Side-chain swaps in a minibinder against a Lactobacillaceae thioesterase domain-containing protein

The target is a thioesterase domain-containing protein from Lactobacillaceae.

Target sequence: MNILENFGIKIQHLDPQKTEITMAVTDRTKQPYGLLHGGMNSVLAETAASLAANAYLPEEKVAVGVNIETHHLKAVTGGELSAQATPLHLGQRLMVYQVAIHLVGNPELTSMSTVTLTAQPAPK

Starting minibinder: SEDRPFSERQFRALFGAVRVFYGPYLSRDDLREIVANRRKPIGELRAIITRIFRKNGLASQIAPLNEIIDFVADRVPQ

Backbone model:
Amino acid sequence: MNILENFGIKIQHLDPQKTEITMAVTDRTKQPYGLLHGGMNSVLAETAASLAANAYLPEEKVAVGVNIETHHLKAVTGGELSAQATPLHLGQRLMVYQVAIHLVGNPELTSMSTVTLTAQPAPK
Amino acid sequence: SEDRPFSERQFRALFGAVRVFYGPYLSRDDLREIVANRRKPIGELRAIITRIFRKNGLASQIAPLNEIIDFVADRVPQ
């Protein structure tokens, strides 16, 4: 079962300089006690950064994630999350994105990540 | 309308999204077929990707795929 089918991720904006995805906080994304699974912040962050980096690269290349550092800043119990990826660095071999996560309608960060990706040749 | 092809920028966005979300479920030949048809009218490319999705057991993902295609056609600059 792919992660989109389970989590309902939607693309709101798709560009190498800014990519936004959203996801509803549902029973599937929560751990016991009604809190968002902490791993979901990392999933959202890597997804947003991967979309942005792959839109940056030509079709002969693919962005492959090599590192992610995620800070879980606030507990989330419901609503809709927005993850916004903006570049810290876009090179020929290396792309680094910062991904800010907020609840839609609330400017306070719920998570912040740095995602590092490398450009690899796409399979021939 | 869907009689035009995607621009190069739009196709990169579409193919990038397809790879991010569905790459693990698609064969190399499937991905190559999508790229080989990148200059077809949007409607023809949509039909090709839809057939590929059905072949790979991704029928439940056709509606999300259509949302991605429509988003790219409408919201990603040419």

All structures and binding outcomes described here are computed predictions, not laboratory measurements.

The first design makes the swaps R12M and R28K, and it scores below the starting sequence, which remains the template for further changes. In the template, binder Arg12 on helix 1 rests against target Pro58, and binder Arg28 on helix 2 against target Pro123. The variant cannot be placed reliably on the target, so its contacts are unknown, and neither swap can be blamed alone.

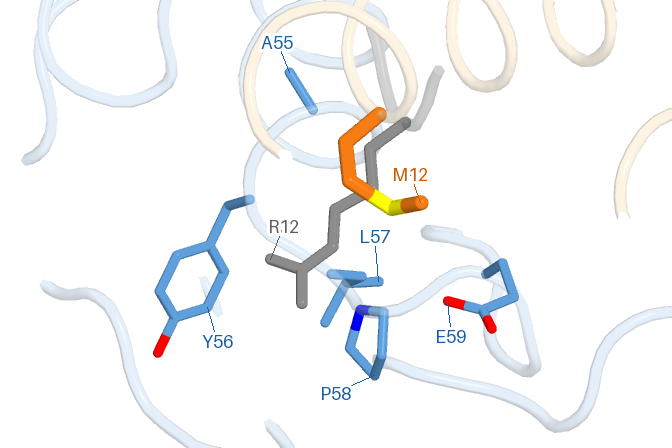
R12M beside target Ala55 to Glu59, with the old side chain in gray, the new one in orange and target residues in blue. Each close-up shows one of several predicted models, with close polar atoms joined by dashes; only those that persist from model to model count as bonds in the text.

With A17L and L58S, predicted binding is much weaker. Binder Ala17 on helix 1 only grazes target Ile11 and Leu51, while binder Leu58 on helix 4 has no consistent target contact. The new complex is uncertain. Leucine may crowd the interface at 17, or serine may weaken the binder's fold at 58.

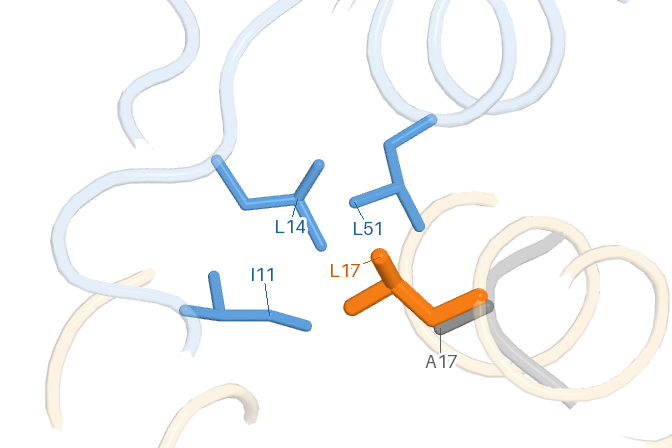
A17L, with the variant laid onto the template's pose, near target Ile11, Leu14 and Leu51.

R19I alone underperforms the template in silico. Binder Arg19 on helix 1 lies against target Val62, but the isoleucine variant finds no dependable position on the target, leaving no new contacts to explain the loss.

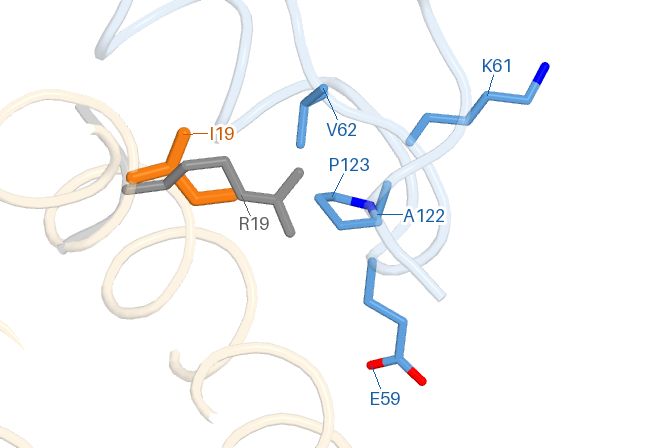
R19I near target Lys61, Val62 and Pro123.

Pairing R19L with E67D leaves predicted binding about the same, and the template stays. Binder Leu19 meets target Val62 as the arginine did, which suggests that this contact needs a carbon surface more than a charge. Binder position 67 on helix 4 makes no regular target contact with either acid.

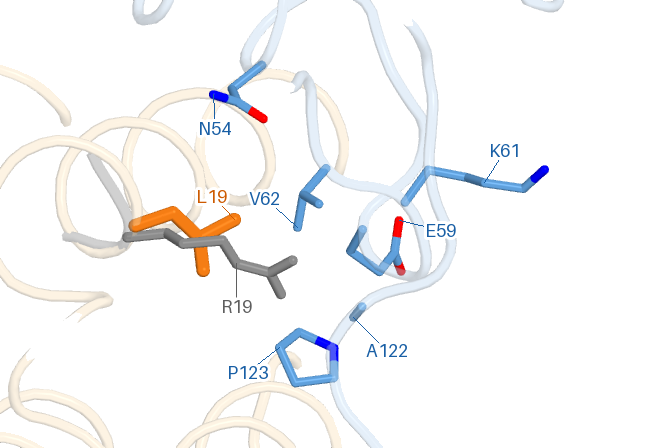
R19L near target Asn54, Val62 and Pro123.

The swap F21L is predicted to diminish binding. Binder Phe21 on helix 1 sits in a largely hydrophobic patch formed by target Leu4, Ile11, Thr47 and Leu51. The variant's placement is uncertain, but a smaller side chain would plausibly cover less of that patch than the ring does.

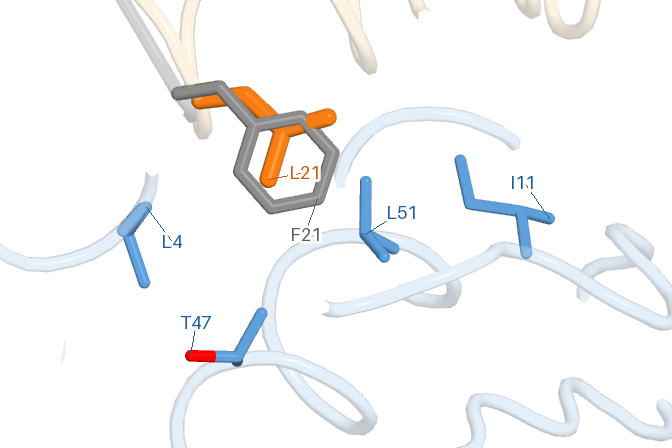
F21L among target Leu4, Ile11, Thr47 and Leu51.

A design with A13G and T50I scores above the template and replaces it. Binder Ala13 on helix 1 presses against target Leu14, whereas glycine only brushes target Leu14 and Ala55, and binder Val35 gains contact with target Glu59. Losing the methyl group may let the helix settle more comfortably. Binder position 50 on helix 3 has no stable target contact before or after, though isoleucine could help the fold, so the credit cannot be assigned.

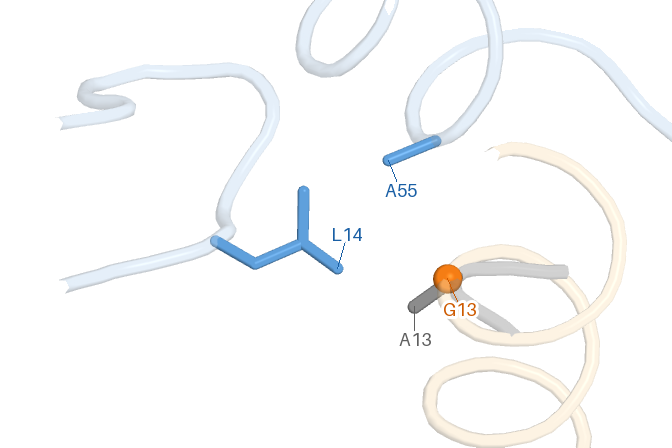
A13G opposite target Leu14 and Ala55.

Together, R9N and E67N make predicted binding far weaker. Binder Arg9 on helix 1 forms a salt bridge with target Asp15, which a short, neutral asparagine cannot reproduce. Binder Glu67 has no regular partner on the target, so the lost bridge is the likelier cause, although the swaps are not separated and the new complex is unreliable.

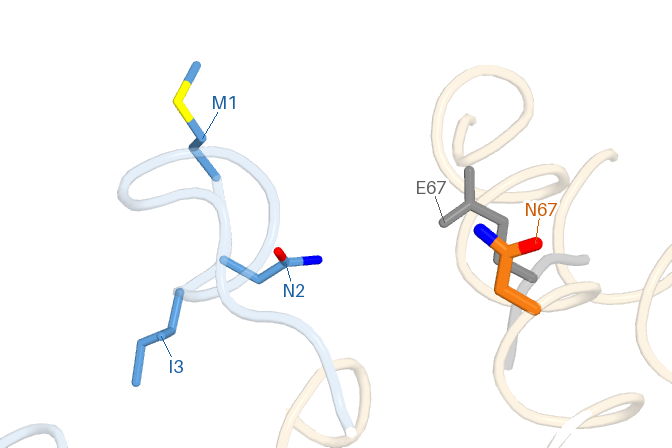
E67N, shown with target Met1, Asn2 and Ile3.

Combining R12K with V35M is predicted to boost binding, and both swaps enter the template. Binder Arg12 by now only skims target Asn54 to Glu59, where a helix ends and a loop begins. Lysine hydrogen-bonds to the backbone of target Ala55 and Leu57 and lies along Leu57, Pro58 and Glu59. Its compact amino group may suit the carbonyl oxygens exposed at a helix end.

On helix 2, binder Met35 exchanges valine's contact with target Glu59 for light touches on Glu59, Ala122 and Pro123. Binder Phe15 also shifts from target Glu59 to Pro123, binder Glu8 comes against target Glu59, and binder Arg28 leaves the target's tail. The lysine's bonds are the most visible gain, but either swap may contribute.

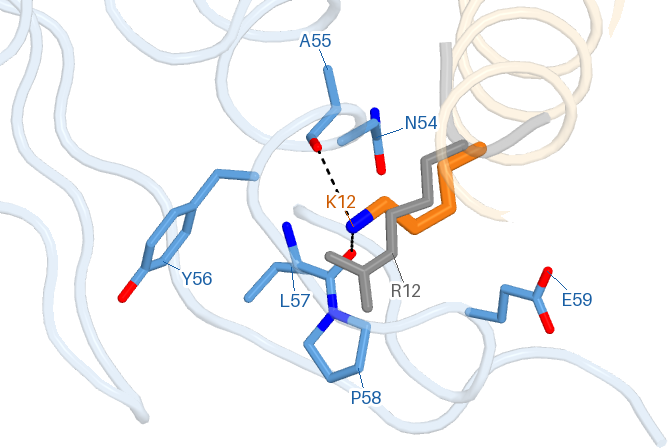
R12K beside target Asn54 to Glu59.

On this template, R19I gives stronger predicted binding and is kept. Binder Ile19 contacts target Val62 as arginine did, now with a wholly hydrophobic side chain. The backbone hydrogen bonds from binder Lys12 move from target Ala55 and Leu57 to Asn54, Pro58 and Lys61, and binder Phe11 loses its firm contact with target Glu59. The same swap scored below the starting sequence, so its value appears to depend on the swaps adopted since.

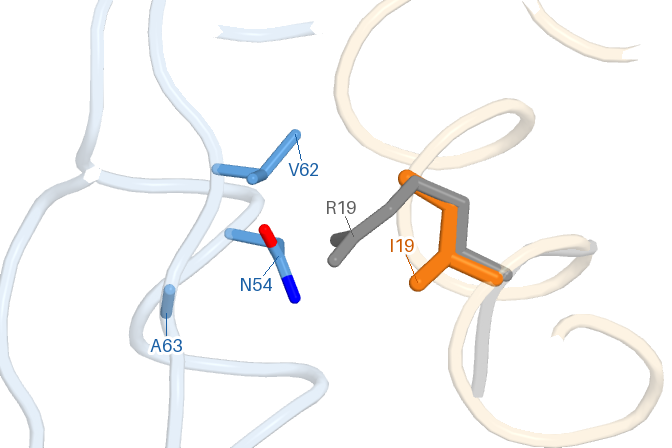
R19I near target Asn54, Val62 and Ala63.

The design carrying E8D and L31F underperforms in silico. On helix 1, the shorter binder Asp8 loses glutamate's close fit against target Glu59 while keeping a negative charge near it. On helix 2, binder Phe31 meets target Pro123 as leucine did, and elsewhere binder Tyr22 loses target Asn2. Repulsion without a compensating contact could explain the drop, though the larger ring may share the blame.

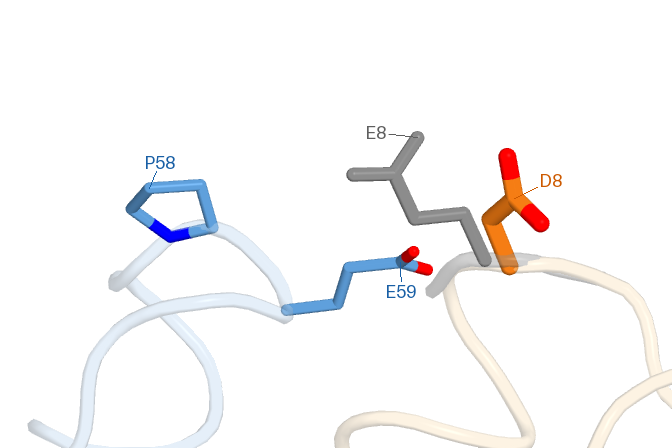
E8D beside target Pro58 and Glu59.

With E8R and F11W, the design outperforms the template in silico and takes its place. Binder Arg8 still lies against target Glu59 but removes the pairing of like charges. Binder Trp11, also on helix 1, makes solid contact with the same glutamate, which phenylalanine hardly reached. Binder Phe15 and Met35 gain contact with target Pro123 and Ala122 respectively, while binder Arg39 loses a salt bridge to target Glu59. Relief of repulsion and a broader ring are both plausible contributors.

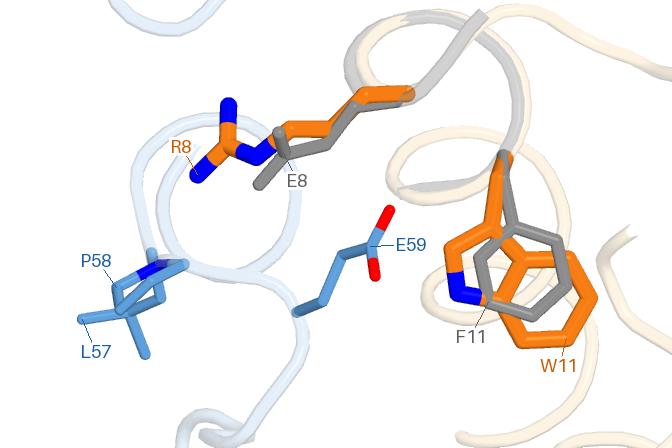
E8R and F11W beside target Leu57, Pro58 and Glu59.

Predicted binding is much weaker after V20S and R39N. Binder Val20 on helix 1 nestles against target Thr47, Ser50 and Leu51, and serine trades all of this for a hydrogen bond to target Ser50. In a binder loop, Asn39 gives up only arginine's faint contact with target Glu59. The lost hydrophobic contact at 20 therefore seems the larger cost.

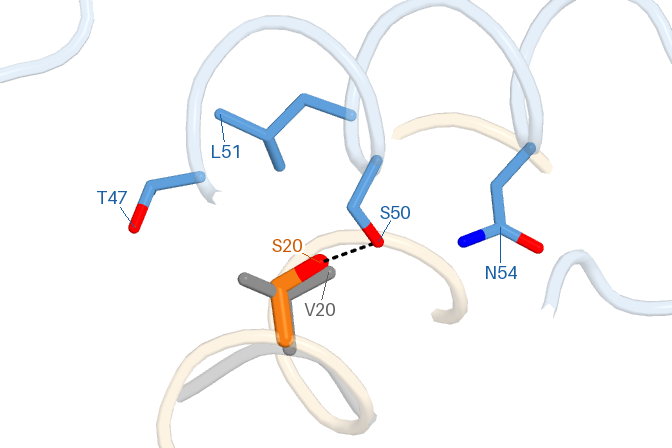
V20S among target Thr47, Ser50, Leu51 and Asn54.

Y22H scores level with the template and is not adopted. Binder Tyr22 on helix 1 leans on target Asn2, which histidine scarcely reaches. Either this contact matters little, or its loss is offset as binder Lys12 meets target Leu57 and binder Arg39 regains its bridge to target Glu59.

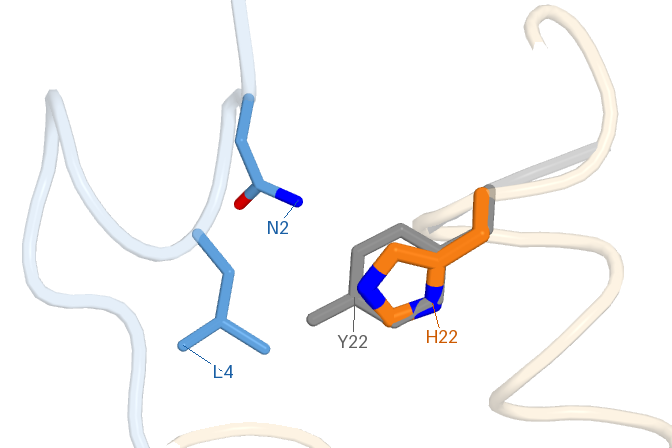
Y22H near target Asn2 and Leu4.

A design with F15I and F21Y scores far below the template. On helix 1, binder Ile15 loses phenylalanine's contact with target Pro123. Binder Tyr21 keeps target Leu4 and Ile11 and forms hydrogen bonds with target Asn2 and the Ile9 backbone, but no longer fits snugly against Ile9, Thr47 and Leu51. The hydroxyl may draw the ring out of its hydrophobic seat, although the loss at 15 could matter as much.

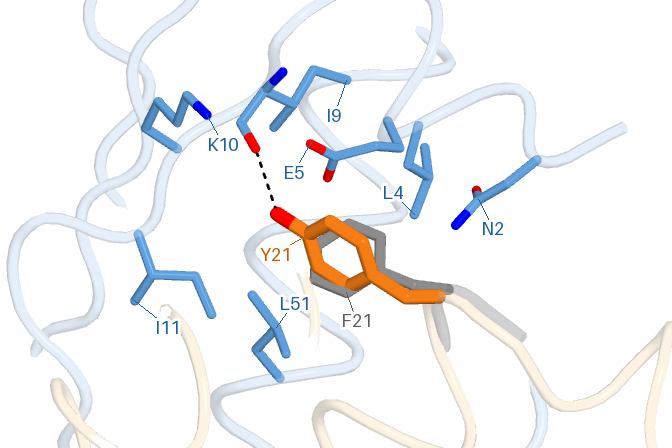
F21Y among target Asn2, Leu4, Ile9, Ile11 and Leu51.

F21L together with R39D is predicted to diminish binding. Binder Phe21 here spans target Leu4, Ile9, Ile11, Thr47 and Leu51, while leucine only grazes Leu4 and Thr47. Binder Asp39 has no consistent target contact, and target Glu59 loses contact with binder Arg8 while gaining it with binder Arg38. The charge reversal may contribute, but the earlier result for F21L alone supports an underfilled patch as a cause.

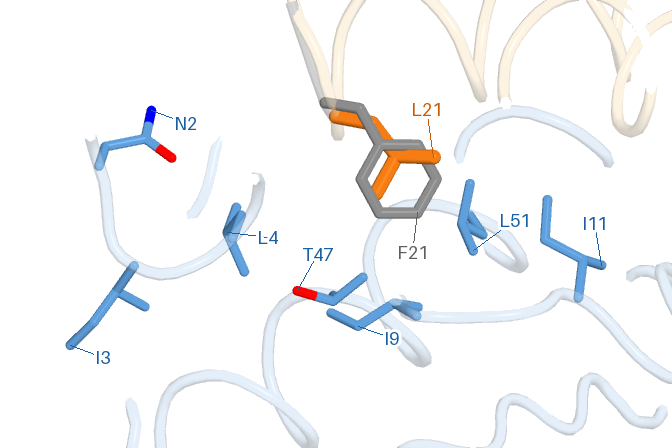
F21L among target Leu4, Ile9, Ile11, Thr47 and Leu51.

The single swap G13V underperforms by a wide margin in silico. Binder Val13 bears on target Leu14, which glycine only brushed, and binder Val76 near the chain's end loses its own contact with that leucine. The branched side chain probably acts as a wedge where the two proteins need to lie close.

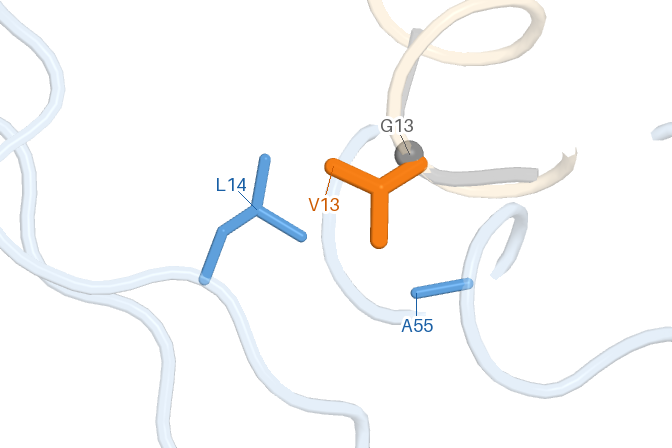
G13V opposite target Leu14 and Ala55.

K12Q combined with I19V yields far weaker predicted binding. The neutral binder Gln12 hydrogen-bonds to the backbone of target Leu57 and still touches Glu59, but lysine's bonds to target Asn54, Pro58 and Lys61 are gone. Binder Val19, a carbon smaller than isoleucine, no longer holds contact with target Val62, which binder Phe15 now meets. Either loss could account for the drop.

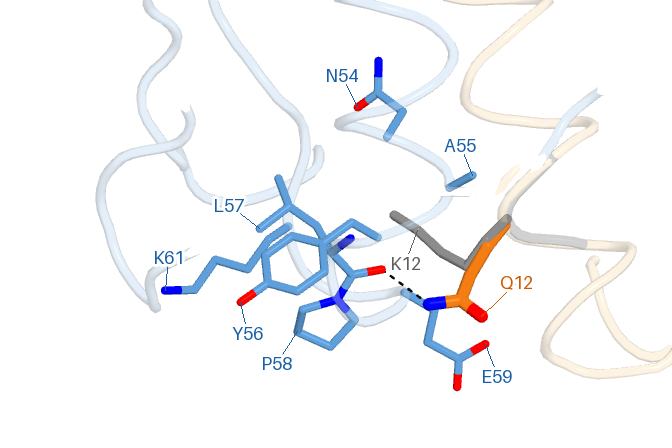
K12Q beside target Asn54 to Glu59 and Lys61.

With G13F, the design scores far below the template. Where glycine made only slight contact, binder Phe13 reaches target Leu14, Asp15, Pro16 and Ala55. However, binder Val76 again loses target Leu14, and binder Lys12 shifts, losing its hydrogen bond to target Asn54 and its contact with Glu59. As with valine, added bulk seems to disturb more than its new contacts repay.

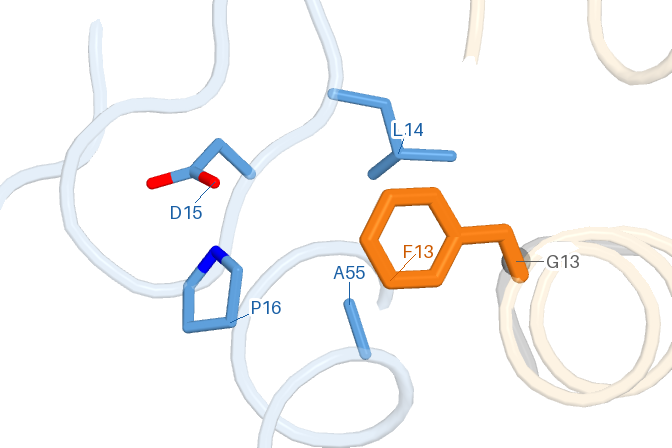
G13F among target Leu14, Asp15, Pro16 and Ala55.

The best design overall carries E8R, F11W, R12K, A13G, R19I, V35M and T50I. Its predicted binding is far stronger than that of the starting sequence, and its interface is modelled with confidence.

Final sequence: SEDRPFSRRQWKGLFGAVIVFYGPYLSRDDLREIMANRRKPIGELRAIIIRIFRKNGLASQIAPLNEIIDFVADRVPQ

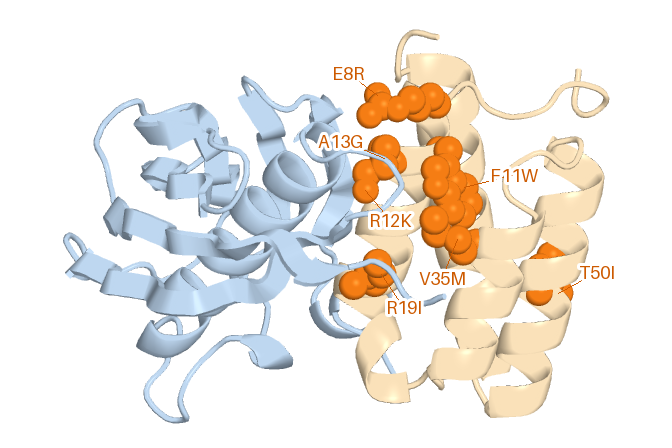
The whole final complex, with the target in pale blue, the binder in pale orange and the side chains that differ from the start as orange spheres.

The predictions favor a binder whose helix 1 carries most of the interface, with a hydrophobic stretch of Ile19 against target Val62, Val20 against target Thr47, Ser50 and Leu51, and Phe21 across target Leu4, Ile9, Ile11, Thr47 and Leu51. Isoleucine at 19 helps only after other swaps are in place. Earlier in the helix, they favor glycine at 13 opposite target Leu14, arginine at 9 for target Asp15, and lysine at 12 for the backbone around target Pro58. Binder Arg8, Trp11 and Arg38 surround target Glu59, while binder Phe15, Leu31, Arg32 and Met35 hold the target's tail. Binder Phe71 lies along target Ile11 to His13, though no swap tests it.

The predictions argue against bulk at binder position 13 and against leucine at 21, each shown by single swaps. With less certainty, because the swaps come in pairs, they also disfavor hydroxyl groups at 20 and 21, smaller side chains at 15 and 19, neutral residues at 9 and 12, and acidic residues near target Glu59.